Student: What surface does this nanobody cover on the antibiotic biosynthesis monooxygenase from Agromyces?

The target: MSAPIVFISHFRVKDLAAYERMAPEAVRRLQAEKPQTAAFLHYLDREESRLTIIHLFADADALDRHLEGAETRGEQAGQVMEREAWEIYGPASDQAQTTMRRQAESAGVPLTAHAEYIAGFVRLA

The starting binder: DVQLQESGGGLVQAGGSLRLSCAASGSIDDFRIMGWWRQAPGKEREFVARIRRDGDTILADSVKGRFTISIDSAENTLALQMNRLKPEDTAVYYCFARNKKAYWGQGTQVTVSS

Predicted starting complex, target first:
């Protein structure tokens, strides 16, 4: 039995036009390269120039697969946005927790973790 | 190569206050982000507060209303004002600064006795 994992990244967008040009291709590439990433949803607040990306994973292994190559993707994203905060819900692997904590510390941003899953479901038509 | 040095730690009674300072070997105005993290014995290092060059701040929920982060350009220091201290605030406090690279100080001990 596995609990789903939710990972939420918060960014300040430095260049809205550049982000809007980049985002469709970045989403398509991730969809193709990360078949175990169950959701990758971008929500933009234009007035505040802030972006929220919501990730969904069926289990810890799916998150581990997603984190492969994340450093390179982060470097590319850094050209148009800055990290502000990370949130993670669910029982990530020890390796994922270590990796994400290290990256958050390096970026100088908070990582909030809530490991205990109680109950829930996902249903999209 | 930037060096960060914390000061101002020590022993204080619960309810008391301390002011931590962090001096940088270069100009602190060159950093995009500066902040404070802490580590209690046997626990993982945890976020306390950060300030961006534009003055935007974020504090951990556990310290909101009690701690204030600020930059003193005249003294070339980052400061953390800690009020209404609690025993659970006991930790080594680390200064952090970032532009292209991340830099950490050596840490300063804060001990809050009941």
């Amino acid at each position: 039995m596995s609990a789903p994992i939710v990972f939420i990244s918060h960014f300040r967008v430095k260049d809205l036009a550049a982000y809007e040009r980049m985002a469709p291709e970045a989403v398509r590439r991730l969809q193709a390269e990360k078949p175990q990433t169950a959701a990758f949803l971008h929500y933009l607040d234009r007035e505040e120039s802030r972006l929220t990306i919501i990730h969904l994973f069926a289990d810890a292994d799916a998150l581990d697969r997603h984190l492969e190559g994340a450093e390179t993707r982060g470097e590319q994203a850094g050209q148009v946005m800055e990290r502000e905060a990370w949130e993670i819900y669910g029982p990530a692997s020890d390796q994922a927790q270590t990796t994400m904590r290290r990256q958050a510390e390096s970026a100088g941003v908070p990582l909030t973790a809530h490991a205990e899953y109680i109950a829930g479901f996902v249903r999209l038509a | 190569d930037v060096q960060l040095q914390e000061s101002g730690g020590g022993l204080v009674q619960a309810g008391g206050s301390l002011r931590l300072s962090c001096a940088a070997s270069g100009s602190i105005d060159d950093f995009r982000i500066m902040g404070w993290w802490r580590q209690a014995p046997g626990k993982e290092r945890e976020f306390v507060a950060r300030i961006r060059r534009d003055g935007d701040t974020i504090l951990a929920d556990s310290v909101k209303g009690r701690f204030t982060i600020s930059i003193d350009s005249a003294e070339n220091t980052l400061a953390l004002q800690m009020n209404r201290l609690k025993p659970e605030d006991t930790a080594v406090y680390y200064c952090f600064a970032r532009n292209k690279k991340a830099y950490w100080g050596q840490g300063t001990q804060v001990t809050v006795s009941s």

Tutor: It covers charged strand residues, including the target's R12, E82 and E84, plus a helix and loop spanning R101 to P110. Numbering is sequential along each chain, with no antibody scheme. All structures and binding effects here are computed, so they are plausible estimates rather than measurements.

Student: Take R32Y's position in CDR1 first. The binder's R32 forms a salt bridge with target E82, its R50 in CDR2 grazes E84 and G108, and its A102 in CDR3 has no steady partner. What does R32->Y/R50->Q/A102->D do?

Tutor: It is predicted to be damaging. No reliable pose emerges, and the mutations cannot be judged separately.

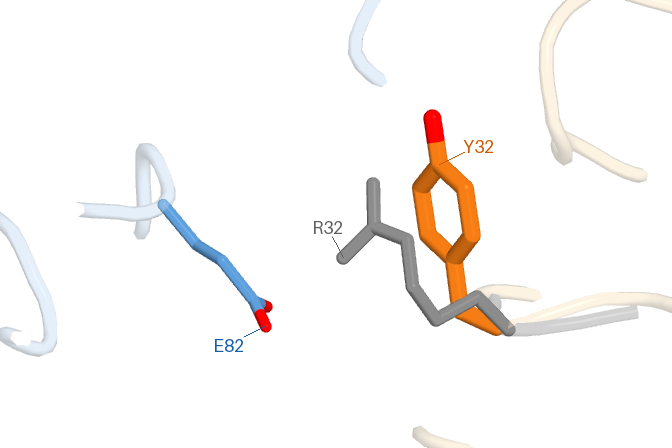
R32->Y is overlaid on the earlier pose near E82, with the old side chain gray, the new one orange and target residues blue. The close-ups each come from a single predicted structure, whose polar contacts are dashed; the discussion ignores those that don't recur across predictions.

Student: And I33->K/R52->Y/I58->L? In CDR1, I33 brushes target A107 and G108. In CDR2, R52 pairs with E82 and hydrogen-bonds to the R83 backbone but lies near positive R12, while I58 grazes E84 and P110.

Tutor: This variant is predicted to be strongly advantageous and becomes the current lead. K33 forms a salt bridge with target E82 and hydrogen-bonds to the backbone of R83 and A107. Y52 rests against R12, E82 and E84, hydrogen-bonding to E84, and L58 meets P110. Lysine plausibly takes over the arginine's job without its repulsion from R12, though the credit cannot be divided.

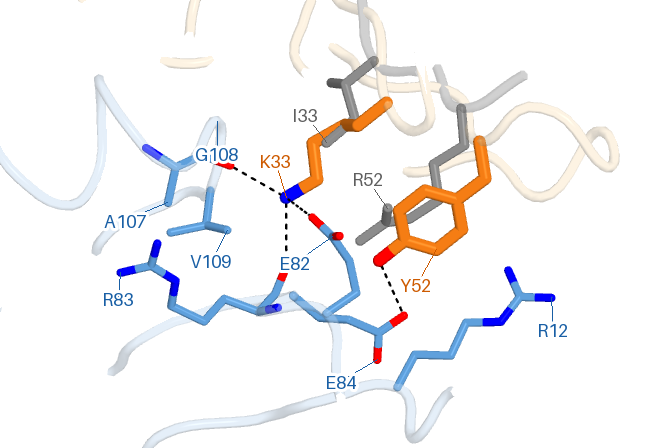
R52->Y and I33->K are shown with target R12, E82, R83, E84 and A107 to V109.

Student: D54 in CDR2 pairs with target R12. What about D54->G?

Tutor: It is predicted to be severely damaging. Glycine keeps no steady contact, which suggests that the charge pair matters.

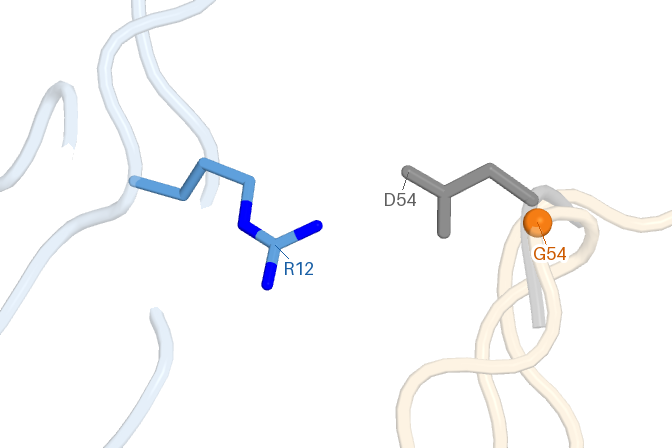
D54->G is shown beside target R12.

Student: How does D54->L/D56->E/R98->E fare? Besides D54's link to R12, D56 in CDR2 pairs with target R50 near E84. R98 in CDR3 touches A107 and hydrogen-bonds to the S106 backbone, close to R83.

Tutor: The prediction is heavily damaging, with no trustworthy pose. Losing D54's charge could contribute, but so could the other mutations.

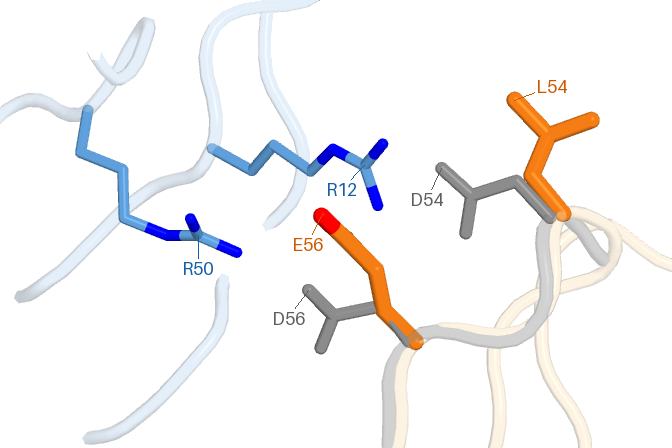
D56->E and D54->L are overlaid on the earlier pose near target R12 and R50.

Student: F96 in CDR3 lies against target S106, A107 and G108. Does F96->M change much?

Tutor: It is predicted to be very damaging, and the binder's placement becomes uncertain. A flat, rigid ring probably covers these small residues better than a flexible chain.

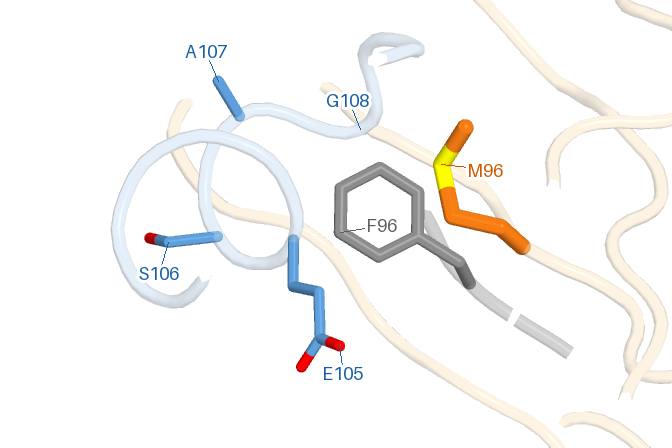
F96->M is shown with target E105 to G108.

Student: What about D30->S, at a CDR1 position with no steady target contact?

Tutor: That is predicted to be tolerated, with essentially no change, and the current lead stays. Serine finds no partner either.

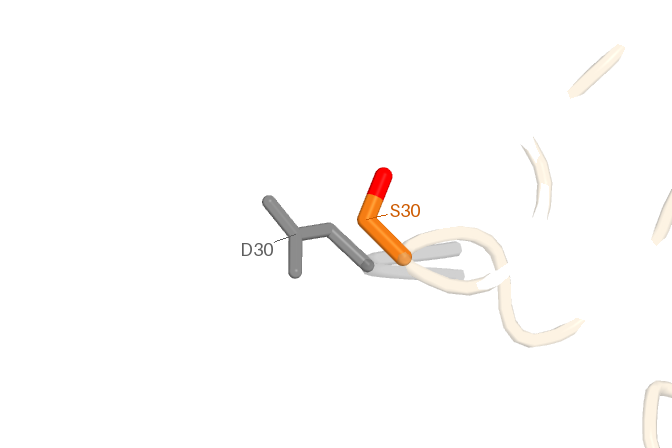
D30->S is shown, with no target residue close enough to draw.

Student: Consider R32->L/D54->Q/R98->V. R32 pairs with target E82 but now also presses against K14. D54 pairs with R12, and R98 holds S106 and A107.

Tutor: Together they are predicted to be badly damaging. There is no dependable pose to inspect, though D54's charge is again among the losses.

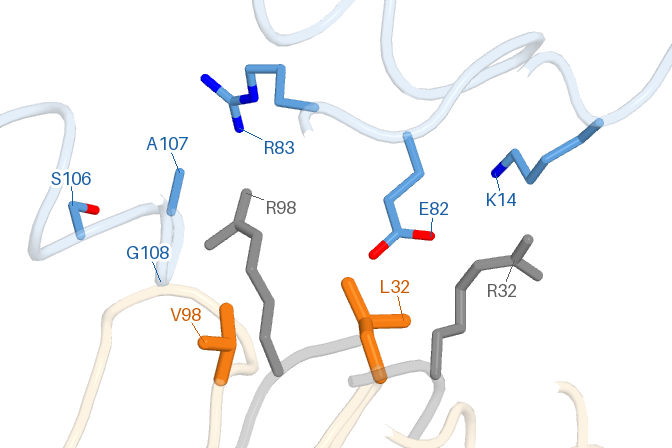
R98->V and R32->L are shown with target K14, E82, R83 and S106 to G108.

Student: And R32->D alone, at that spot between target K14 and E82?

Tutor: It is predicted to be advantageous and is carried into the current lead. D32 makes no steady contact, so the gain probably comes from removing a positive charge beside K14, while K33 already serves E82.

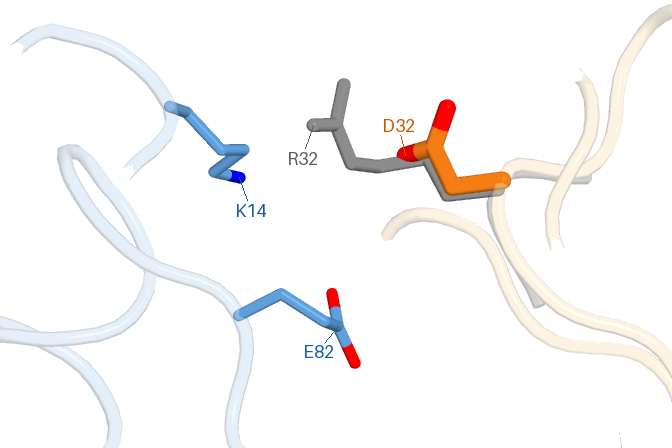
R32->D is shown with target K14 and E82.

Student: What of Y52->F/D54->E/A102->G? Y52 touches target R12, E82 and E84 and hydrogen-bonds to E84, D54 pairs with R12, and A102 skims S106.

Tutor: These are predicted to be strongly damaging. F52 keeps R12 and E82 but loses E84, E54 still pairs with R12, and G102 has no steady contact. The binder's K33 also stops packing against E82. Small geometric shifts may add up, but no single cause stands out.

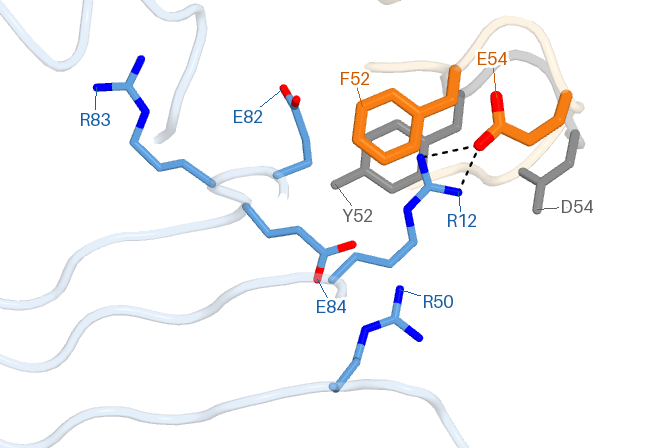
Y52->F and D54->E are shown with target R12, R50 and E82 to E84.

Student: D30 still has no partner. How does D30->S do in the current lead?

Tutor: Again it is predicted to be tolerated and neutral, and it is not kept. S30 stays clear of the target.

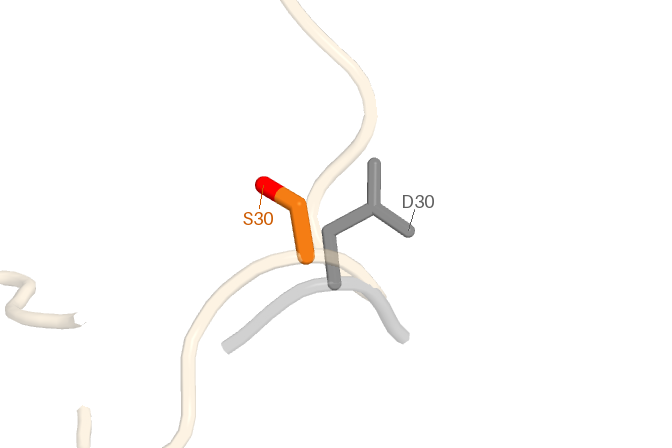
D30->S is shown without any target residue in range.

Student: And Y52->R/D56->T/A102->P? Y52 spans target R12, E82 and E84, D56 pairs with R12 and R50 near E84, and A102 grazes S106.

Tutor: This combination is predicted to be highly damaging. R52 pairs with E82 and E84 but sits near R12, and K33 loses its salt bridge to E82. P102 touches S106, while T56 has no steady partner. Competition for E82 and the lost acid are both plausible causes.

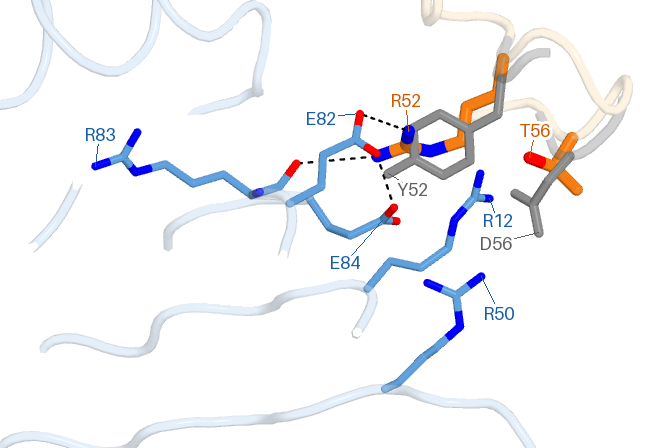
Y52->R and D56->T are shown with target R12, R50 and E82 to E84.

Student: The binder's R50 pairs with target E84 and lies near the target's own R50. What does R50->N do?

Tutor: It is predicted to be advantageous, giving a new current lead. N50 hydrogen-bonds to the target's G108 backbone, as K33 now does, and D32 gains a salt bridge with K14. Relieving the repulsion between arginines and gripping the loop seem to outweigh the E84 contacts lost at positions 50 and 52.

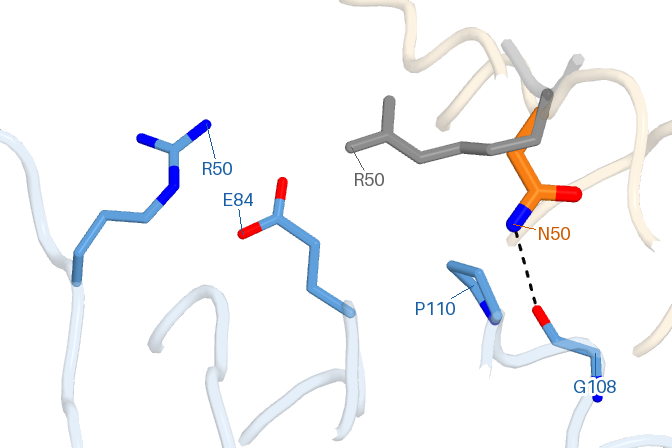
R50->N is shown with target R50, E84, G108 and P110.

Student: How about N50->H/L58->W/A102->N? N50 holds the target's G108 backbone, L58 rests on P110, and A102 brushes S106.

Tutor: The variant is predicted to be severely damaging. H50 only grazes G108 and P110, W58 turns to H10, E84 and A85, and N102 hydrogen-bonds to the E105 backbone. D32's bridge to K14 disappears. The larger side chains may disturb the fit at the loop, though none is tested alone.

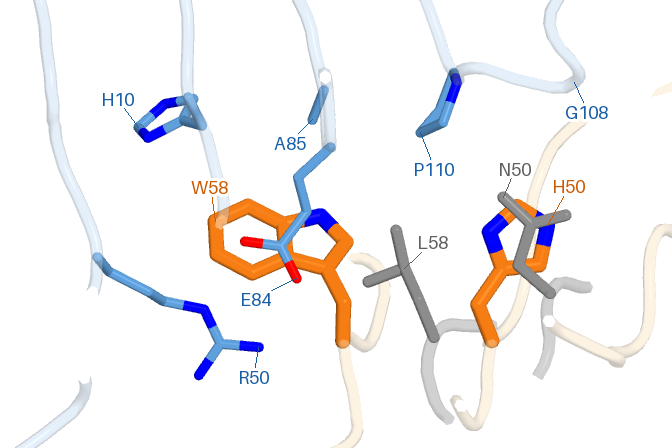
L58->W and N50->H are shown with target H10, R50, E84, A85, G108 and P110.

Student: K33 pairs with target E82 and hydrogen-bonds to the backbone of R83, A107 and G108. What happens with K33->Y?

Tutor: It is predicted to be very damaging. Y33 still touches A107 and G108 and bonds to A107, but loses E82 and R83. Lysine's charged tip apparently ties strand and loop together as tyrosine cannot.

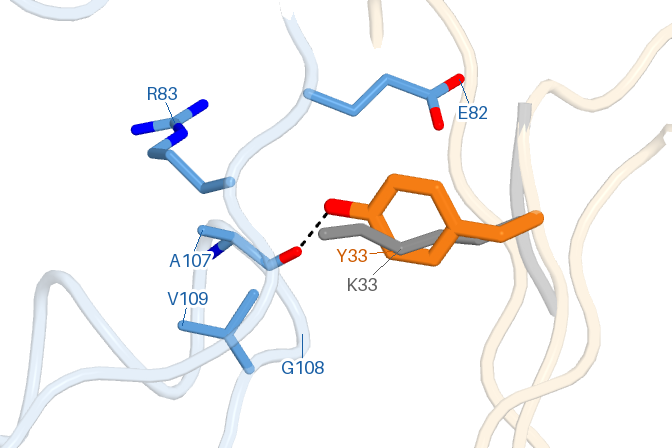
K33->Y is shown with target E82, R83 and A107 to V109.

Student: D32 pairs with target K14, near negative E82. And D32->S?

Tutor: The swap is predicted to be tolerated, with little difference, so D32 stays. S32 hydrogen-bonds to E82 instead, suggesting that the K14 salt bridge is replaceable.

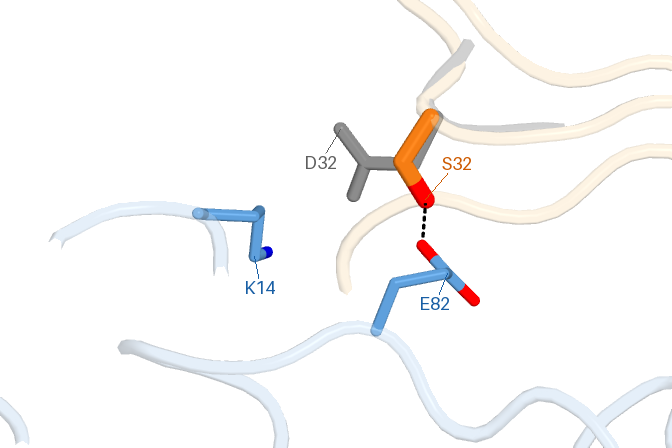
D32->S is shown with target K14 and E82.

Student: Y52 now lies against target R12 and E82. What does Y52->V give?

Tutor: A strongly damaging prediction. Valine scarcely reaches E82, and D32 loses K14. It is probably too short to fill the space.

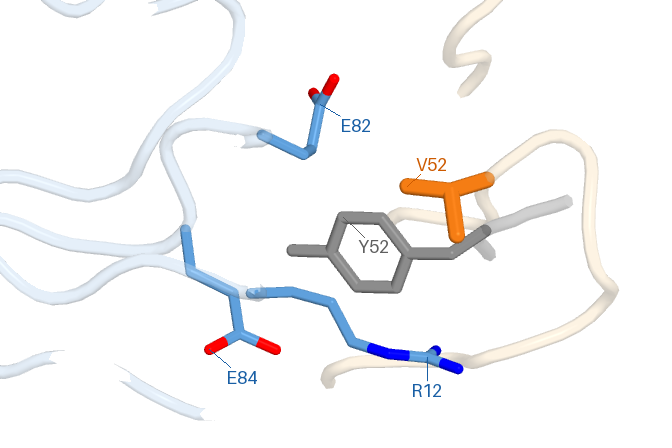
Y52->V is shown with target R12, E82 and E84.

Student: And Y52->H, against the same R12 and E82?

Tutor: Histidine is also predicted to be heavily damaging. It touches R12 and hydrogen-bonds to E82, but K33 loses its packing on E82 and its bond to G108, and D32 loses K14. Tyrosine's larger ring may help position these neighbours.

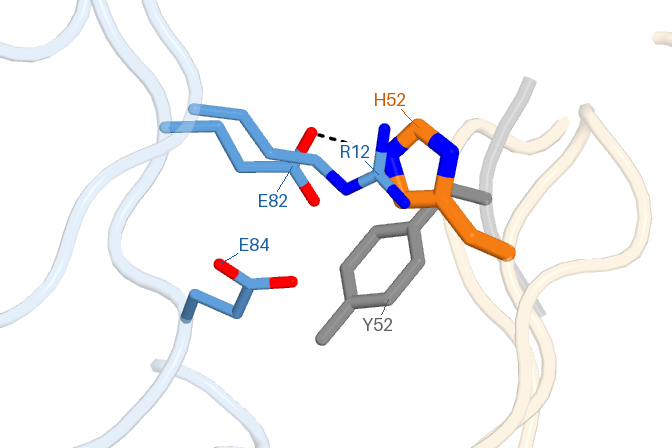
Y52->H is shown with target R12, E82 and E84.

Student: Which design comes out best overall?

Tutor: The one carrying R32->D/I33->K/R50->N/R52->Y/I58->L. It is predicted to be far better than the start, with a confidently modelled interface.

Its sequence: DVQLQESGGGLVQAGGSLRLSCAASGSIDDFDKMGWWRQAPGKEREFVANIYRDGDTLLADSVKGRFTISIDSAENTLALQMNRLKPEDTAVYYCFARNKKAYWGQGTQVTVSS

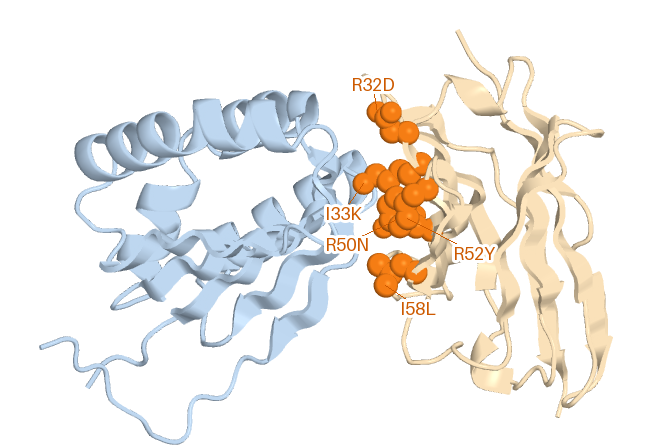
The final complex shows the target in pale blue, the binder in pale orange and the changed side chains as orange spheres.

Student: So what does this target want from a binder?

Tutor: The predictions favor lysine at binder position 33, joining target E82 to nearby backbone, and tyrosine at 52 against R12 and E82. They favor aspartate at 54 facing R12, phenylalanine at 96 over A107 and G108, and asparagine at 50 for the G108 backbone. Position 32 suits aspartate or serine, and 30 accepts either.

The binder's D56 pairs with target R12 and R50, L58 covers P110, and R98 holds S106 and A107, though none is tested alone. Framework residues W37, E44, F47 and W104 meet the helix and loop but are never varied.

The predictions argue against arginine beside the target's K14 or R50, smaller side chains at 52, and giving up K33, D54 or F96, even when the replacement keeps some of the contacts.